# Reading a nanobody interface on methylglyoxal synthase, one trial at a time

The nanobody in this tutorial covers a patch formed by two helical stretches of its target and a short loop. I17, V20, Q21, V24, E25, Y27 and K28 lie on one stretch, K47 and V48 on the other, and C49 and T51 in the loop. The patch is largely greasy, with charge at E25, K28 and K47. The target is methylglyoxal synthase from a Marinimicrobia bacterium, an enzyme that makes methylglyoxal from a sugar-breakdown intermediate.

Target sequence: MNNKKSLALVAHNNKKIDMVQFCVEHYKKLKNYELFATDGTADAIRKVCPTLKINRIGHGPDGGDVHISYNILEDKFDALLFFIDTQTAHGHEHDIQTLIRTCATKNIPFALNTSTARIVIDGLKQALPK

Starting nanobody sequence: QVQLVESGGGLVQPGRSLRLSCAASGYVAGFAPRAWYRQAPGKQRELVASIDVDDKLKYADSVKGRFTISRDNGKNTVYLQMNSLKPEDTAVYYCNVYSGLYWGQGTQVTVSS

Modelled complex:
Amino acid sequence: MNNKKSLALVAHNNKKIDMVQFCVEHYKKLKNYELFATDGTADAIRKVCPTLKINRIGHGPDGGDVHISYNILEDKFDALLFFIDTQTAHGHEHDIQTLIRTCATKNIPFALNTSTARIVIDGLKQALPK
Amino acid sequence: QVQLVESGGGLVQPGRSLRLSCAASGYVAGFAPRAWYRQAPGKQRELVASIDVDDKLKYADSVKGRFTISRDNGKNTVYLQMNSLKPEDTAVYYCNVYSGLYWGQGTQVTVSS
């Protein structure tokens, strides 16, 4: 078991900018986490923070959401940061509800916006080597 | 959203200096990468100077020693100090933030006698 806490990072397309800005704002703190992201979110973050190590967890909303839910059920993530688009009525509402239910079932902290995400990453104890 | 506005361009004689400013409206993270690009008539847009998330600076070879990129996070502004200007520096200068997520509209710099 490694000493780093694991974060899953997901953003809907029009929230990827918010996720990137969050990662830049908290860049030094995030380097102490093991980071996982869907391919599109990982690509957006790496364009701005190329030295931030991000492990990929699948493709797009259909594949990525399934991989995230599976890894939560396997206790792979200590928290989920999932920036959702509340303005667009797309066919992804079922996937969002599935992720929220999975986090609630496994008692995993999750954040749907940047304000809550800040509280989550500040509140998790970093398991850095001493 | 972030909007970027460049200023400080103009017509100057060779050997003179200009200071470009790029003010951002809206929040920009302190570690956000900043860059200046330029595009001369008939040329591709090229990187002039950048600051990355680790505060590492890069400069195009053609401007090293003459141009300096800097930022003032309190004023939400990034600067390009351009010294010893040459006619070859004539271009529209664009700033960007977050490695190209936001671009300004550009400011013209013309260096001629």
């Amino acid at each position: 078991m490694n000493n780093k806490k694991s974060l899953a990072l997901v953003a809907h397309n029009n929230k990827k900018i918010d996720m990137v800005q969050f990662c830049v704002e908290h860049y030094k703190k995030l380097k102490n986490y093991e980071l996982f992201a869907t391919d599109g979110t990982a690509d957006a973050i790496r364009k701005v923070c190329p030295t931030l190590k991000i492990n990929r967890i699948g493709h797009g909303p259909d594949g990525g959401d399934v991989h995230i839910s599976y890894n939560i059920l396997e206790d792979k993530f200590d928290a989920l940061l999932f920036f959702i688009d509340t303005q667009t009525a797309h066919g992804h509402e079922h996937d969002i509800q599935t992720l929220i239910r999975t986090c609630a079932t496994k008692n995993i902290p999750f954040a749907l916006n940047t304000s809550t995400a800040r509280i989550v990453i500040d509140g998790l104890k970093q398991a850095l080597p001493k | 959203q972030v909007q970027l506005v460049e200023s400080g361009g103009g017509l100057v004689q060779p050997g003179r200096s200009l200071r470009l400013s790029c003010a951002a409206s809206g929040y920009v993270a302190g570690f956000a990468p900043r860059a200046w690009y330029r595009q001369a008539p008939g040329k591709q847009r090229e990187l002039v100077a950048s600051i990355d998330v680790d505060d590492k600076l890069k400069y195009a070879d053609s401007v090293k020693g003459r141009f300096t990129i800097s930022r003032d996070n309190g004023k939400n502004t990034v600067y390009l100090q351009m010294n010893s200007l040459k006619p070859e520096d004539t271009a529209v200068y664009y700033c960007n933030v977050y490695s190209g997520l936001y671009w300004g509209q550009g400011t013209q710099v013309t260096v001629s006698s």

Residues are numbered sequentially along each chain, not by an antibody scheme. Both chains have a Y27, so each is labelled by its owner.

In the starting model, CDR1 lay near E25, K28 and V48 of the target, with binder Y27 hydrogen-bonded to E25. In CDR2, V53 touched target Y27 and C49, while D54 hydrogen-bonded to target Y27. In CDR3, Y98, S99, L101 and Y102 covered the ground from I17 to V48.

Structures and outcomes alike are computed, not measured: each effect on binding is inferred from how a structure prediction model rated the interface.

## Trial 1: G30N/F31W/V53E/Y102Q

This trial made replacements in all three CDRs of the starting design. Together they were expected to reduce affinity, so the start remained the best design so far. F31 had packed against K28, V53 against Y27 and C49, and Y102 against I17 while hydrogen-bonding to Q21; G30 had no steady contact. The model could not place the variant reliably. One plausible contributor is V53E, which put a charge where a greasy side chain had been, but the four effects cannot be separated.

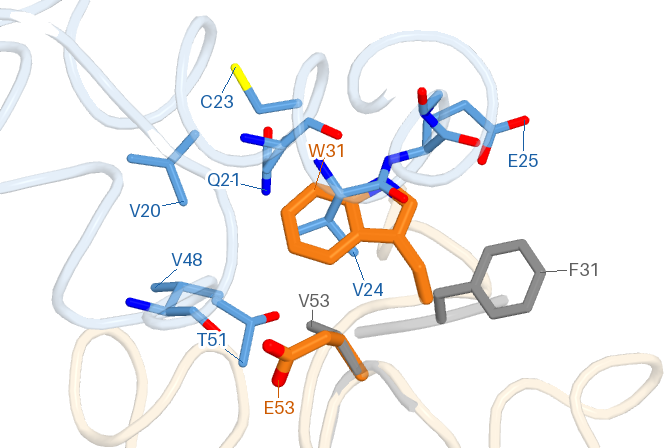
Replacements F31W and V53E, laid onto the earlier design's pose, near target residues V24, E25 and V48 (old side chains gray, new ones orange, target residues blue). These views use one predicted model apiece and draw its polar contacts as dashes; the text goes by what most predictions agree on, which may be fewer bonds.

## Trial 2: A29S

Position 29 lies in CDR1, facing V24 and E25 of the target. This single replacement was expected to enhance affinity, and A29S was carried forward in the new best design so far. Alanine had only packed against V24 and E25. Serine gave up the V24 contact but hydrogen-bonded to E25 while still packing on it. The likely reason is polarity: a small hydroxyl suits an acidic neighbor better than a methyl group does.

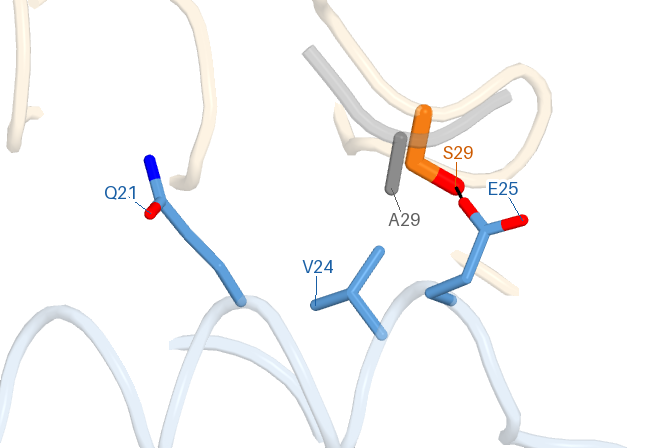
Replacement A29S beside target residues Q21, V24 and E25.

## Trial 3: Y27F/Y98V/S99A/L101F

One CDR1 and three CDR3 residues were replaced together. The modelled interface deteriorated, and the best design so far stayed in place. Binder F27 no longer bonded to E25 and instead packed on Q21, which its backbone also hydrogen-bonded. V98 lost the Q21 and V24 contacts of Y98, keeping V48 and adding I17. A99 still packed on V48, and F101 reached more of the target than L101 had. Elsewhere, the hydrogen bonds from D54 to T51 and from Y102 to Q21 disappeared. Lost polar contacts may have outweighed the added greasy ones, though no single replacement can be blamed.

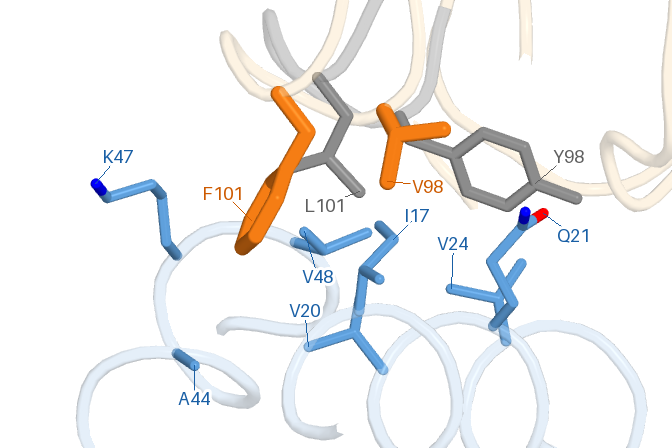
Replacements Y98V and L101F near target residues I17, V20, V24 and V48.

## Trial 4: Y102F

Y102, in CDR3, hydrogen-bonded to Q21 of the target. Replacing it with phenylalanine left predicted affinity about the same, and the best design so far was not changed. F102 lacks the hydroxyl, and the bond to Q21 went with it, leaving only faint contact with I17 and Q21. The contacts alone would suggest a loss, so they do not explain the even result.

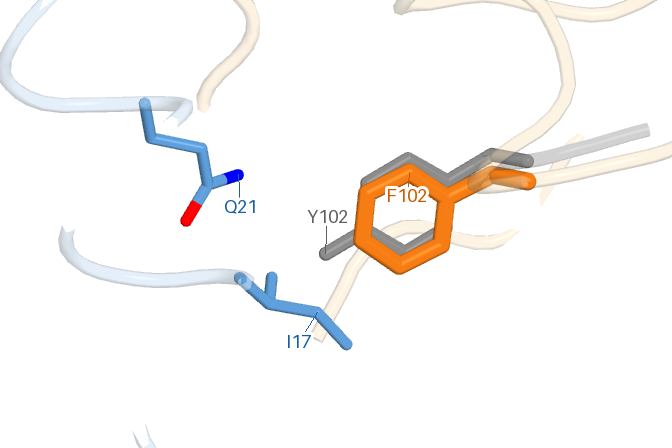
Replacement Y102F beside target residues I17 and Q21.

## Trial 5: P33Y

P33 sits in CDR1 and packed against V48 of the target. With tyrosine there, the modelled interface deteriorated sharply, and the best design so far kept its proline. The model no longer gave a dependable placement. Tyrosine is much larger than proline, so crowding around V48 is a reasonable inference.

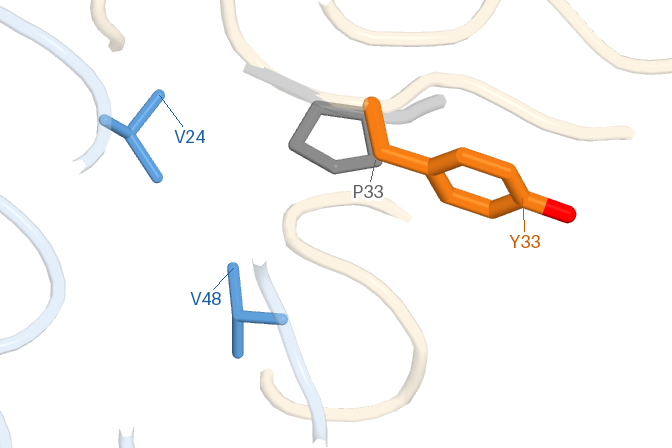
Replacement P33Y near target residues V24 and V48.

## Trial 6: P33L

The same position next received leucine, a greasy side chain closer to proline in size. This too was expected to reduce affinity by a large margin, and P33 stayed in the best design so far. Again the binding pose became unreliable. Greasiness by itself was evidently not enough to replace proline next to V48. Proline's ring stiffens the backbone, which neither tyrosine nor leucine can do, and that may be what the loop needs.

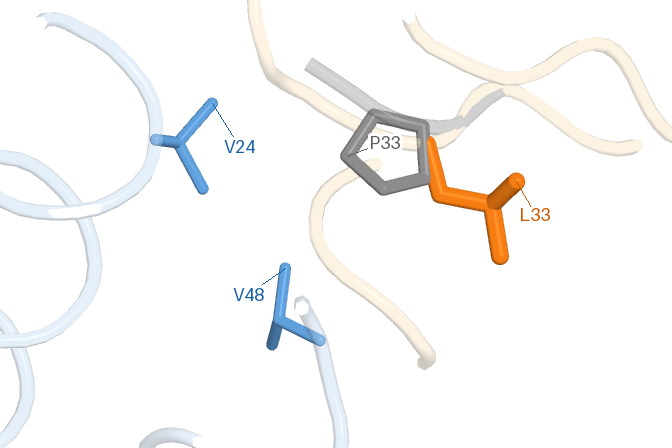
Replacement P33L, laid onto the earlier design's pose, near target residues V24 and V48.

## Trial 7: P33I/V53M/D54I/S99E

This set spanned all three CDRs. Its modelled interface was far worse than that of the best design so far, which was retained. P33 and S99 had both packed on V48, V53 had touched target Y27 and C49, and D54 had hydrogen-bonded to target Y27 and T51. None of the four new side chains was placed with confidence. Isoleucine at 54 cannot form side-chain hydrogen bonds, a likely cost, but the set does not show how much each replacement mattered.

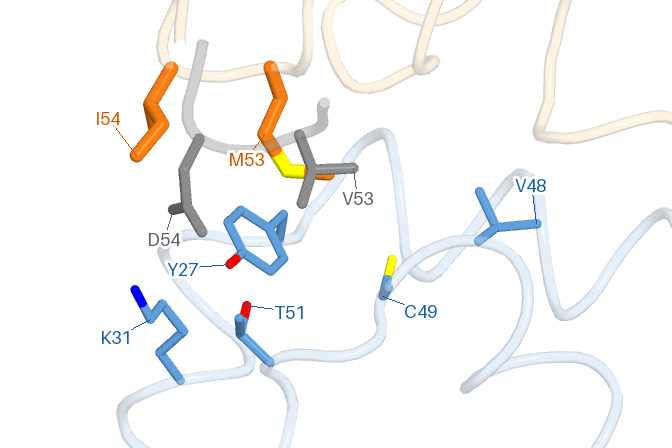
Replacements V53M and D54I, laid onto the earlier design's pose, near target residues Y27, C49 and T51.

## Trial 8: V53M

Here the CDR2 replacement V53M was tried alone. It was expected to enhance affinity, and the best design so far now carried both A29S and V53M. V53 had packed on target Y27 and C49; M53 kept both and added V24. In exchange, D54 lost its hydrogen bond to T51 and its packing on target Y27, though it still hydrogen-bonded to that tyrosine. Methionine's longer, greasy side chain probably suits this patch by covering more of it.

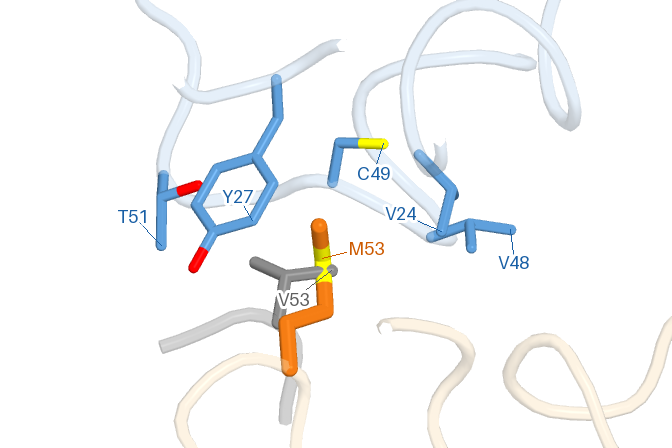
Replacement V53M near target residues V24, Y27 and C49.

## Trial 9: G30R/A32V/S99W/Y102Q

Two CDR1 and two CDR3 residues were replaced. The combination was expected to reduce affinity greatly, leaving the best design so far as it was. G30 and A32 had made only slight contact, with E25 and V24 respectively, whereas S99 packed on V48 and Y102 hydrogen-bonded to Q21. The variant had no trustworthy pose. Tryptophan is far bulkier than serine and may have crowded the surface near V48, but the other three changes could also have contributed.

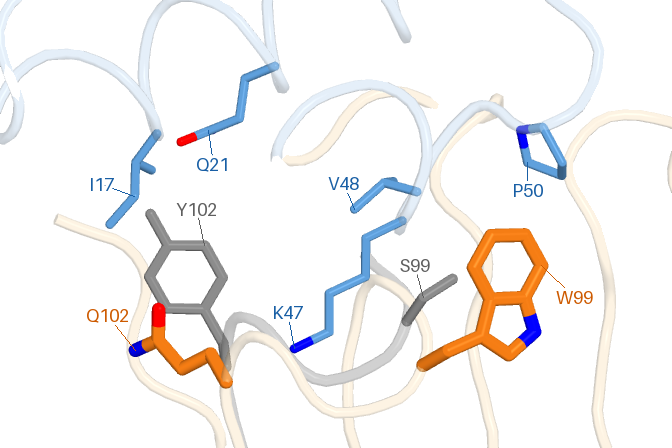
Replacements S99W and Y102Q, laid onto the earlier design's pose, near target residues I17, Q21 and V48.

## Trial 10: V28I/F31P/M53L/L101E

Each CDR was altered, with two replacements in CDR1. The modelled interface deteriorated severely, and the best design so far was kept. Position 28 had no steady contact before or after, and L53 held the same contacts as M53. P31 touched only V24, where F31 had covered E25, target Y27 and K28. E101 kept I17 but lost V20 and V48. S29 also lost its hydrogen bond to E25, while Y102 gained packing on I17. A charged glutamate fits poorly among greasy residues, a probable but unisolated part of the loss.

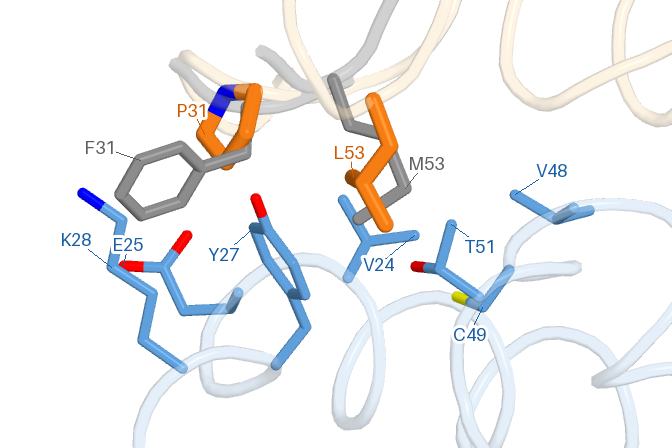
Replacements M53L and F31P near target residues V24, E25, Y27 and C49.

## Trial 11: Y27N

Binder Y27, in CDR1, both packed on E25 and hydrogen-bonded to it. Its replacement by asparagine was expected to reduce affinity, so tyrosine stayed in the best design so far. N27 touched only Q21, and only lightly. Asparagine is smaller and has no aromatic ring, which may explain why it left E25 uncovered.

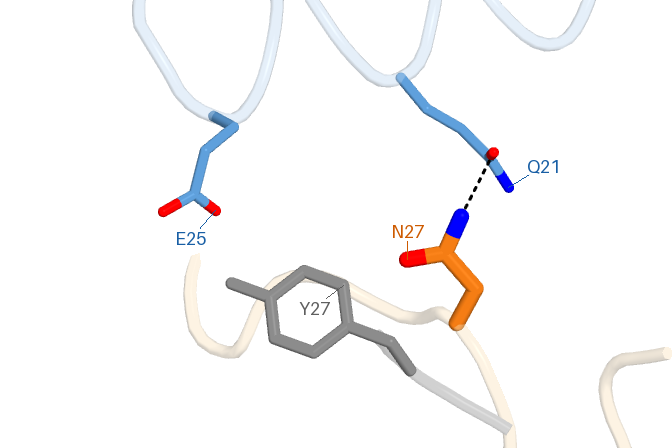
Replacement Y27N beside target residues Q21 and E25.

## Trial 12: Y27A/F31P/P33T/Y98L

Three CDR1 residues and one CDR3 residue changed at once. Predicted affinity fell steeply, and the best design so far stood. The four original residues had together covered Q21, V24, E25, target Y27, K28 and V48; with them replaced, no pose was reliable. The set removed three aromatic rings, which likely cost contact area, though the share of each replacement is unknown.

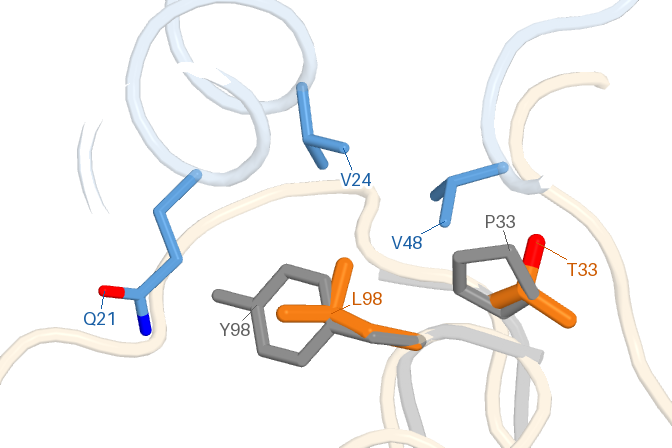
Replacements Y98L and P33T near target residues Q21, V24 and V48.

## Trial 13: S29D

This replacement returned to the CDR1 serine that hydrogen-bonded to E25. Aspartate there made the modelled interface far worse, and S29 was retained in the best design so far. D29 still packed on V24 and E25, but the hydrogen bond was gone, and binder Y27 lost both its bond to E25 and its packing there. Two negative charges side by side should repel, which is the simplest inference.

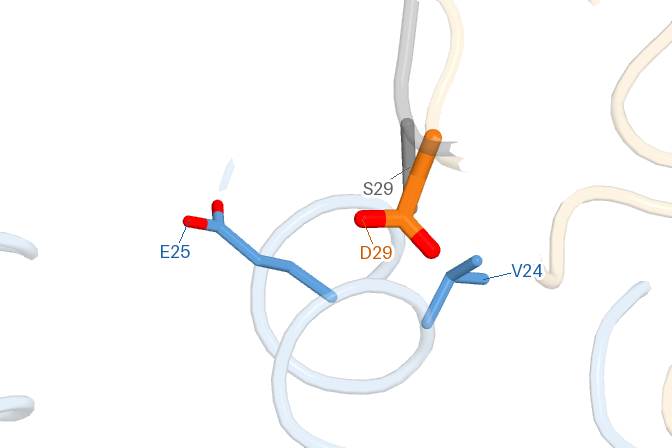
Replacement S29D beside target residues V24 and E25.

## Trial 14: S29A/F31L/A32S/S99T

Three CDR1 replacements were joined by one in CDR3. The set was expected to reduce affinity strongly, and the best design so far did not change. S29 had bonded to E25, F31 had packed on E25, target Y27 and K28, and S99 had packed on V48; A32 had only grazed V24. The new side chains had no dependable placement. Alanine cannot restore serine's side-chain hydrogen bond, a likely part of the loss.

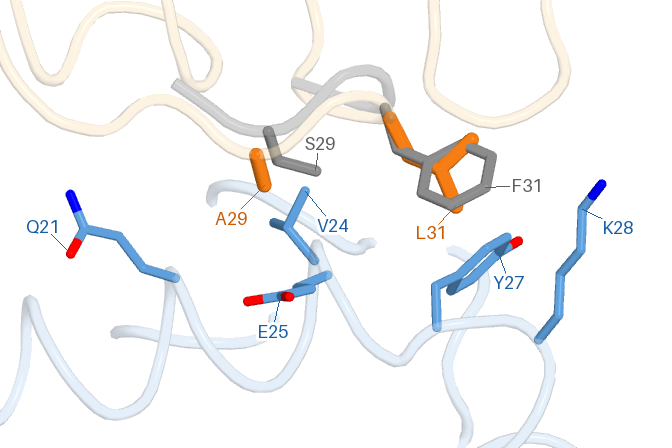
Replacements F31L and S29A near target residues V24, E25, Y27 and K28.

## Trial 15: F31Y/D54G/Y98H/Y102F

These replacements again touched every CDR. The modelled interface deteriorated by a large margin, so the best design so far held. D54 had hydrogen-bonded to target Y27, and Y98 had packed on Q21, V24 and V48. The variant's pose was not reliable. Glycine has no side chain with which to replace aspartate's bond, a probable cost, but the fault cannot be assigned to one position.

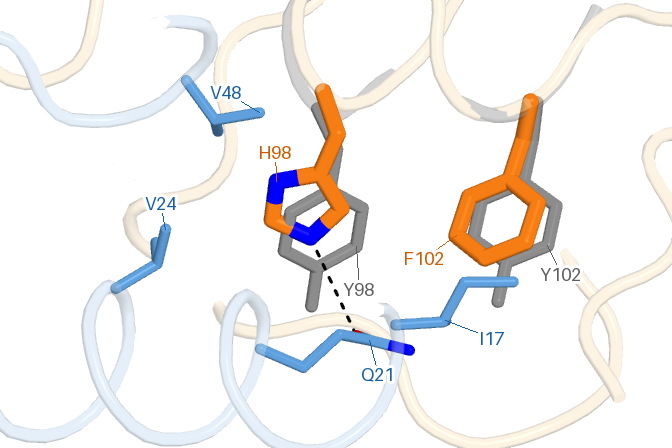
Replacements Y98H and Y102F near target residues I17, Q21, V24 and V48.

## Trial 16: Y27N/F31Y/L101I/Y102F

Two CDR1 and two CDR3 residues were replaced. Together they were expected to enhance affinity, and all four joined A29S and V53M in the new best design so far. N27 barely met Q21, as in its solo trial, where it was unfavorable. Y31 kept every contact of F31, I101 kept I17 but not V20 or V48, and F102 exchanged the Q21 bond for packing on I17. The contacts do not clearly explain the gain, which belongs to the combination.

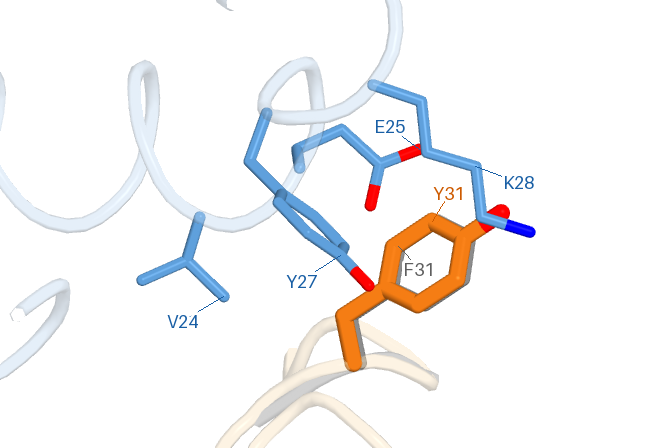
Replacement F31Y near target residues V24, E25, Y27 and K28.

## The overall best design

The variant from Trial 16 finished as the overall best, with a modelled interface far better than the starting one. It carries Y27N, A29S, F31Y, V53M, L101I and Y102F. Confidence in its predicted interface is only moderate.

Final nanobody sequence: QVQLVESGGGLVQPGRSLRLSCAASGNVSGYAPRAWYRQAPGKQRELVASIDMDDKLKYADSVKGRFTISRDNGKNTVYLQMNSLKPEDTAVYYCNVYSGIFWGQGTQVTVSS

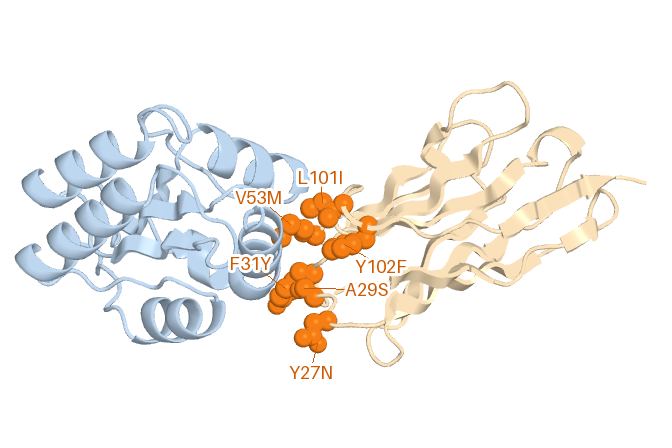
The whole final complex, with the target pale blue, the binder pale orange and the side chains that differ from the start shown as orange spheres.

## What this target wants from a binder

The predictions favor a small, uncharged, polar residue at binder position 29: serine beside E25 improved on alanine, while aspartate was strongly unfavorable. They also favor proline at 33 against V48, since every substitute tried there, alone or in a set, did badly. At 53, a long, flexible, greasy side chain such as methionine looks best over V24, target Y27 and C49.

Other lessons are less certain because edits came together. An aromatic residue at 31 seems suited to E25, target Y27 and K28, and tyrosine is in the final design. Keeping D54 for its bond to target Y27, Y98 over Q21, V24 and V48, and S99 against V48 is prudent, as sets that changed them fared poorly. Position 101 appears to want a greasy residue facing I17. Phenylalanine is tolerated at 102, while glutamine appeared only in failed sets. At 27, asparagine was unfavorable alone yet present in the best combination, so its value seems to depend on its neighbors.

What to avoid, on these predictions, is negative charge next to E25, loss of the proline at V48, and probably charge against the greasy patch.